# A minibinder against a leucine-rich repeat protein from Nyssa sinensis

The starting design is a 65-residue minibinder set against a plant-type leucine-rich repeat N-terminal domain protein from Nyssa sinensis.

Target sequence: MICLAFSFSSNLTDQSALLAFRNEITTDPNNILASNWTTKISFCNWVGVSCSRQRQRVRALELRNMGLQGTISPYVGNLSFLVKLDLRNNSFHGPLTHEIGRLSRMKALILQENKIQGIIPPTLFHCRLLQRISLSNNLFSGQIPEELGTLSKVQILYLGFNNFTGTIPSSLANLSTLQSCCGYLPTLP

Starting binder sequence: MKKRKKGYVKKDIPAYVYVGGKSIDLSDKPLSLEEVKAEIEKRFGKVLSSEEYDNYYQIIFEVEE

The binder's first two strands present K6, Y8, K10 and Y18 to a target surface that includes N30, I32, N36 and V47. Binder residues Y53 to Q58, a loop and the strand after it, lie against target G48, S50, E62 and R64 to M66. All structures and outcomes here are computed predictions, untested by experiment. Each round mutates the best design so far and is compared with it.

## Round 1: Y to I at position 56

Binder Y56 rests on target V47, G48, E62 and M66 and hydrogen-bonds to the E62 backbone. With isoleucine, predicted affinity falls. No reliable pose emerges; a short, branched side chain probably cannot span this patch.

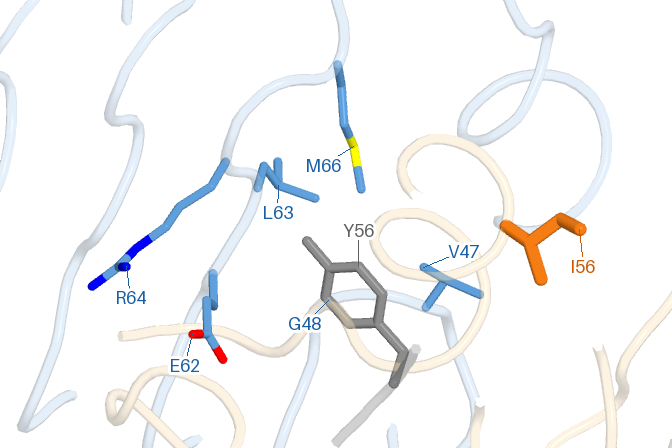
Y to I at position 56, overlaid on the earlier pose near target V47, G48, E62 and M66, with the old side chain gray, the new orange and target residues blue. Dashes in these pictures mark polar contacts in a single prediction; some don't hold up in repeat predictions, and the text doesn't count them.

## Round 2: K to E at position 10, G to S at position 21

Binder K10 lies against target N45 and W46, while G21 forms a backbone hydrogen bond with target N30. Were the binder to take on both mutations, the predicted result would be a loss of binding. The pose becomes uncertain, and either the charge reversal or the less flexible loop could be responsible.

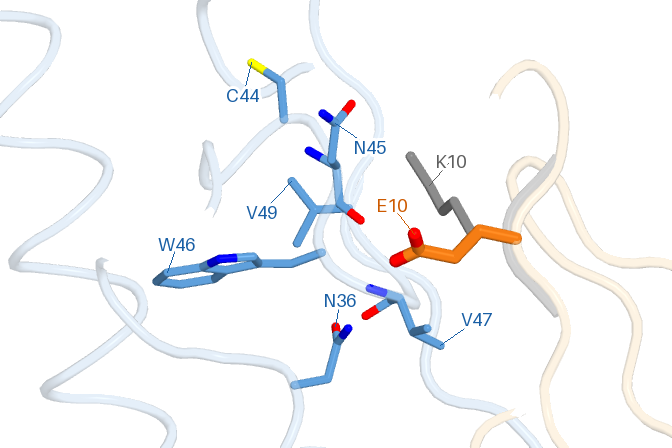
K to E at position 10, overlaid on the earlier pose near target C44 to V47.

## Round 3: E to L at position 51

E51, on the binder's fourth strand, only grazes target N65. Leucine here sends predicted binding down. The complex is no longer modelled with confidence, which so faint a contact does not explain.

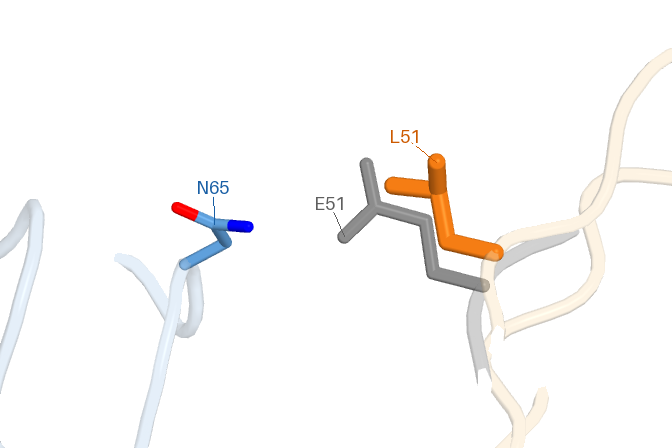
E to L at position 51, with target N65.

## Round 4: I to V at position 13, N to V at position 55

Binder I13 brushes target N45, and N55 hydrogen-bonds to target S50 and the G48 backbone. Given two valines, the model expects diminished binding. Placement is uncertain. Valine cannot supply the amide's hydrogen bonds, although the mutations' effects cannot be separated.

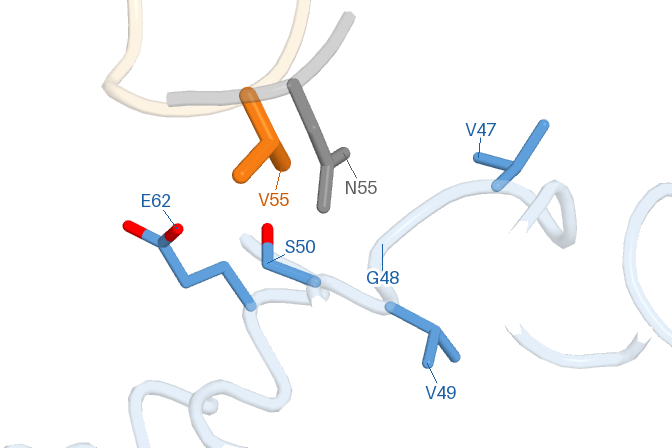
N to V at position 55, with target G48, S50 and neighbors.

## Round 5: G to L at position 20

G20, in a binder loop, makes marginal contact with target N30 and N31. With leucine, predicted affinity drops. No dependable pose is found, perhaps because the turn needs glycine's backbone freedom.

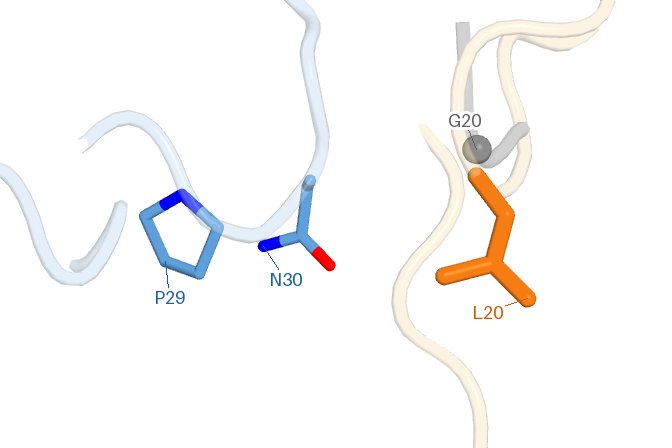
G to L at position 20, with target P29 and N30.

## Round 6: K to M at position 10, N to E at position 55

Binder K10 meets target N45 and W46, and N55 meets target G48 and S50. Making both mutations would bring a predicted loss of binding. The binder has no clear placement. Methionine and glutamate both lack side-chain hydrogen-bond donors, so either could be the cause.

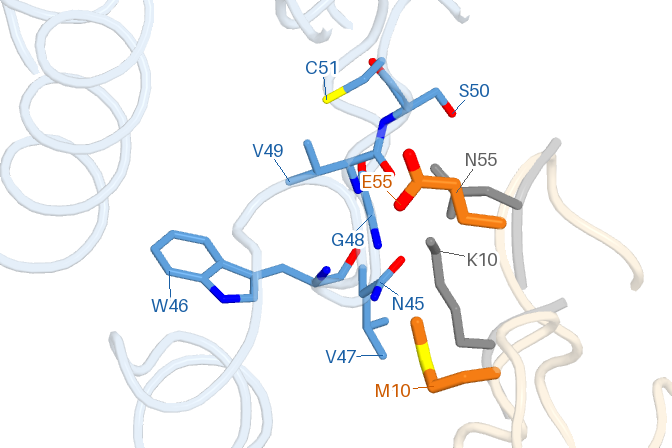
K to M at position 10 and N to E at position 55, overlaid on the earlier pose near target N45 to C51.

## Round 7: K to R at position 6, Y to F at position 8

Binder K6 touches target N30 and hydrogen-bonds to the N65 backbone. Y8 covers target N30, I32, V47 and M66 and hydrogen-bonds to N30. For this pair, predicted binding is up, and both mutations are carried forward.

R6 and F8 keep the packing but lose those hydrogen bonds, while binder K10 gains one to the target W46 backbone. Phenylalanine may suit the largely nonpolar patch, though this round cannot divide the credit.

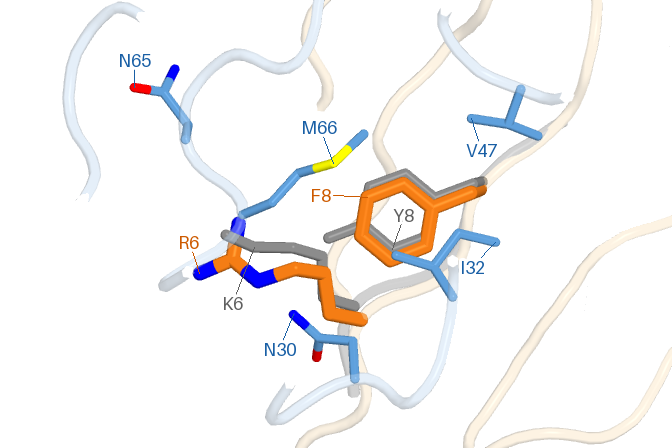
K to R at position 6 and Y to F at position 8, with target N30, I32, V47, N65 and M66.

## Round 8: I to V at position 13, V to I at position 17

Binder I13 now sits against target N45; V17 has no lasting target contact. Given this exchange, the model expects weaker binding. V13 scarcely reaches N45, I17 makes no stable contact, and binder Y56 loses its hydrogen bond to the target E62 backbone. Reduced packing may contribute, but neither mutation is isolated.

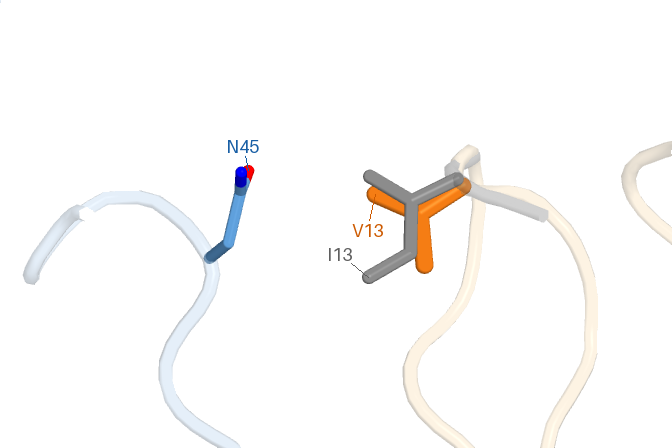
I to V at position 13, with target N45.

## Round 9: D to P at position 54

Binder D54 forms a salt bridge with target K84 and a backbone hydrogen bond with target E62, despite their like charges. With proline, predicted affinity falls. The pose is unreliable. Proline removes both the charge and the backbone NH, and either might matter.

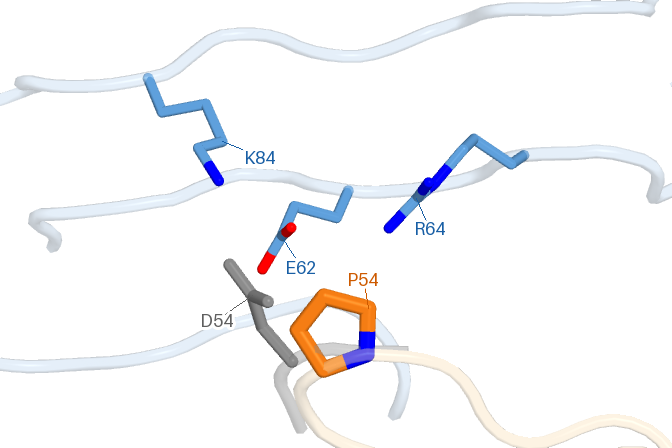
D to P at position 54, with target E62, R64 and K84.

## Round 10: I to V at position 13, Y to E at position 18

Binder I13 touches target N45, while Y18 lies on target I32 and N36 and hydrogen-bonds to N36. Were the binder to adopt both mutations, predicted binding would weaken.

E18 keeps those contacts and adds a hydrogen bond to target S35, and binder Y16 gains one to N36. However, V13 withdraws from N45 and binder Y56 again loses its bond to target E62. The added hydrogen bonds apparently do not compensate.

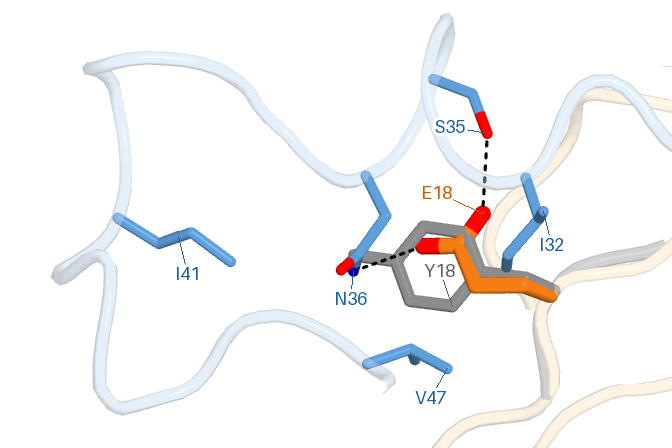
Y to E at position 18, with target I32, S35 and N36.

## Round 11: D to A at position 54

Binder D54 lies against target E62 and pairs with K84. Alanine sends predicted binding down and leaves the pose in doubt. Since alanine retains the backbone NH, the missing carboxylate is the likelier cause.

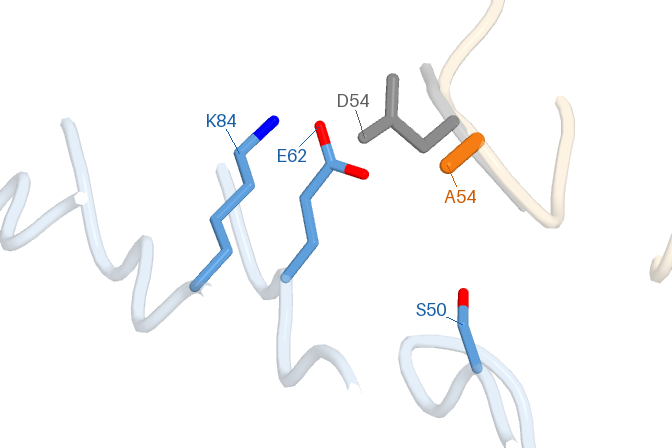
D to A at position 54, with target S50, E62 and K84.

## Round 12: D to Q at position 25

D25, on the binder's third strand, has no persistent contact with the target. Given glutamine, the model expects greatly improved binding, and the mutation is kept.

Q25 also stays clear of the target, so contacts do not explain the gain. Glutamine generally suits strands better than aspartate and may steady the fold; removing a negative charge could also matter.

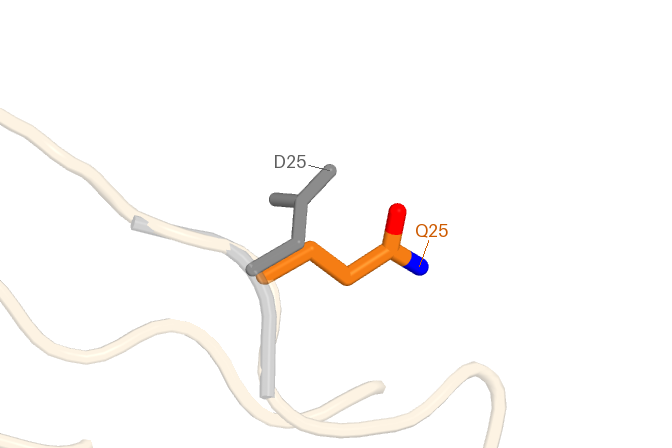
D to Q at position 25, with no target residue near enough to draw.

## Round 13: D to Y at position 54

Binder D54 still engages target E62 and K84. With tyrosine, predicted affinity falls sharply. Y54 keeps the backbone hydrogen bond to E62 and leans on target S50, but the salt bridge is gone. Proline, alanine and tyrosine all lack the negative charge, suggesting that the pairing with K84 matters.

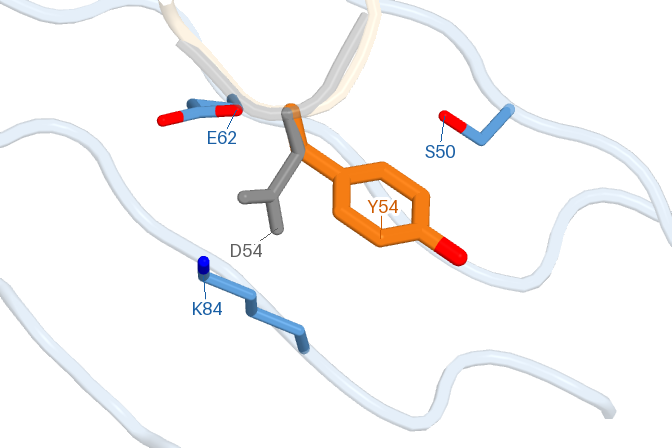
D to Y at position 54, with target S50, E62 and K84.

## Round 14: Y to W at position 53

Binder Y53 rests on target E62 and R64 and hydrogen-bonds to N65. Were it to become tryptophan, the predicted result would be poorer binding. W53 retains only the R64 contact, and binder Y56 loses its bond to the target E62 backbone. Tyrosine's shape and hydroxyl seem to fit better.

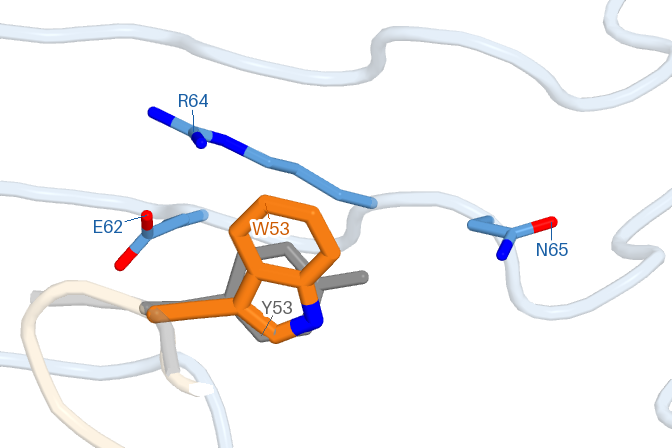
Y to W at position 53, with target E62, R64 and N65.

## Round 15: Q to F at position 58

Binder Q58 hydrogen-bonds to the target R64 backbone. With phenylalanine, predicted binding is far down. F58 touches target N65 instead, and binder F8 loses target V47, despite new contacts from binder Y18 and G21. The target backbone here probably needs a polar partner.

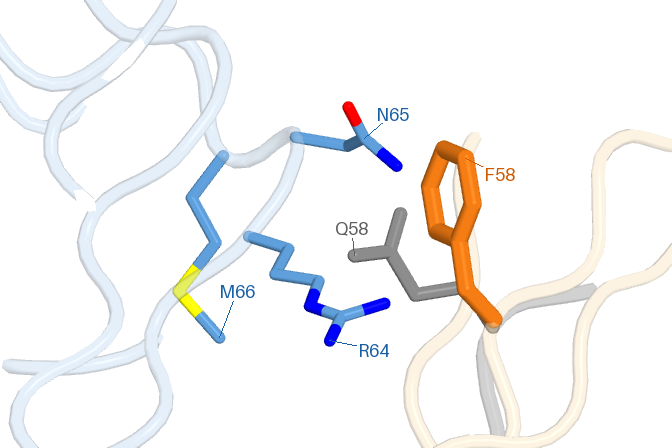
Q to F at position 58, with target R64, N65 and M66.

## Round 16: K to R at position 10

Binder K10 now hydrogen-bonds to the backbone of target C44, W46 and V49 and lies along N45 to V47. Given arginine, the model expects essentially unaltered binding, and lysine stays. R10 keeps those bonds and adds one to the N45 backbone, but loses packing on W46. Either long, positive donor appears to suit these carbonyls.

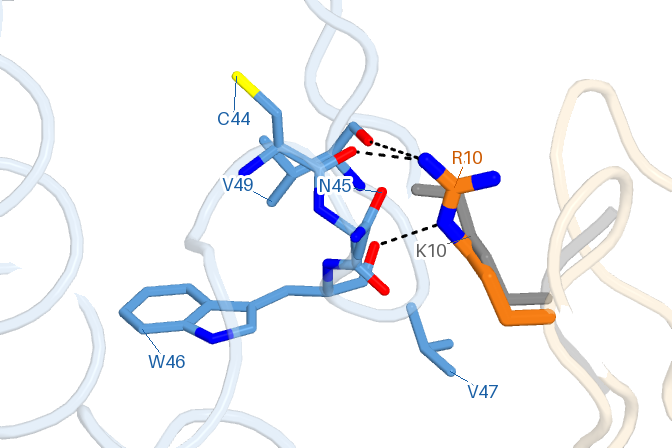
K to R at position 10, with target C44 to V47 and V49.

## Round 17: R to K at position 6, Y to K at position 53

Binder R6 touches target N30, and Y53 contacts target E62, R64 and N65. With two lysines, predicted affinity drops steeply. No credible pose remains. Replacing a ring with a positive charge beside target R64 is a plausible cause, but position 6 may share responsibility.

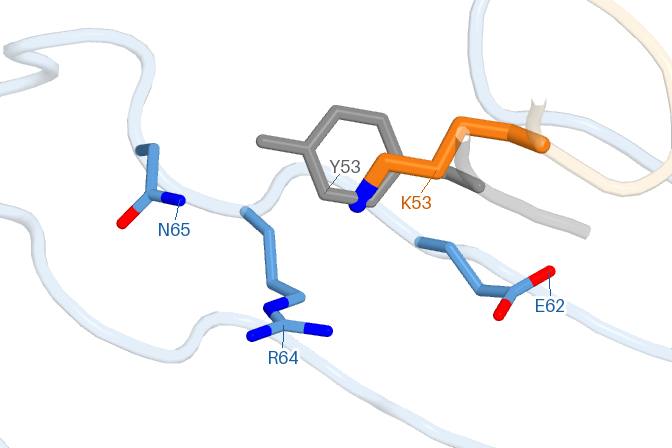
Y to K at position 53, with target E62, R64 and N65.

## Round 18: F to Y at position 8

Binder F8 covers target N30, I32, V47 and M66. Restoring tyrosine would bring a predicted loss of binding. Y8 regains its hydrogen bond to N30, but binder Y53 and Y56 lose contacts with target E62, and Q58 loses its bond to target R64. Accommodating the hydroxyl may shift the binder, which supports a role for F8 in round 7.

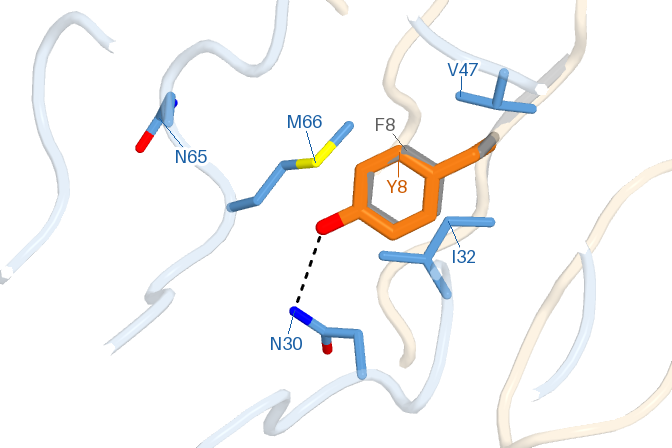
F to Y at position 8, with target N30, I32, V47 and M66.

## What the target wants from a binder

The best design overall comes from round 12 and carries K to R at position 6, Y to F at position 8 and D to Q at position 25. Its predicted binding is far better than the starting design's, and its interface is modelled with confidence.

Final binder sequence: MKKRKRGFVKKDIPAYVYVGGKSIQLSDKPLSLEEVKAEIEKRFGKVLSSEEYDNYYQIIFEVEE

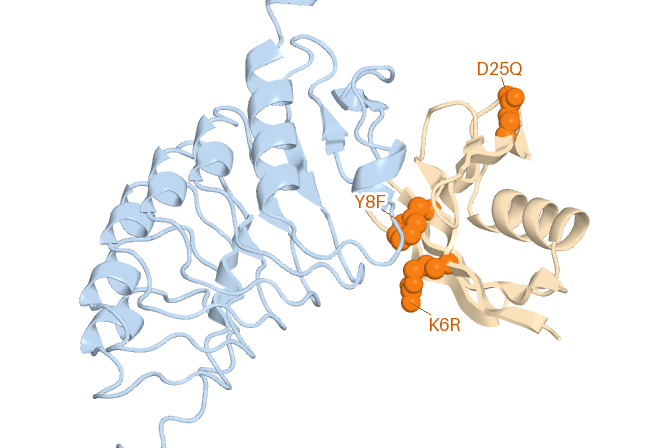
The final complex, with the target pale blue, the binder pale orange and side chains that differ from the start as orange spheres.

The predictions favor aromatic rings over target V47 and M66, with phenylalanine at binder position 8 and tyrosine at 56. They also favor a long, positive side chain at 10 for the target backbone around C44 to V49, tyrosine at 53 against target R64 and N65, aspartate at 54 for target K84, and glutamine at 58 for the target R64 backbone. Binder R6, I13, Y18 and N55 complete the interface, though they were changed only alongside other mutations.

Outside the main contacts, the predictions favor glutamine at binder position 25 and disfavor leucine at 20 or 51. They argue against removing the charge at 54, replacing the amide at 58 with a nonpolar ring, or adding a hydrogen bond at the expense of contacts elsewhere.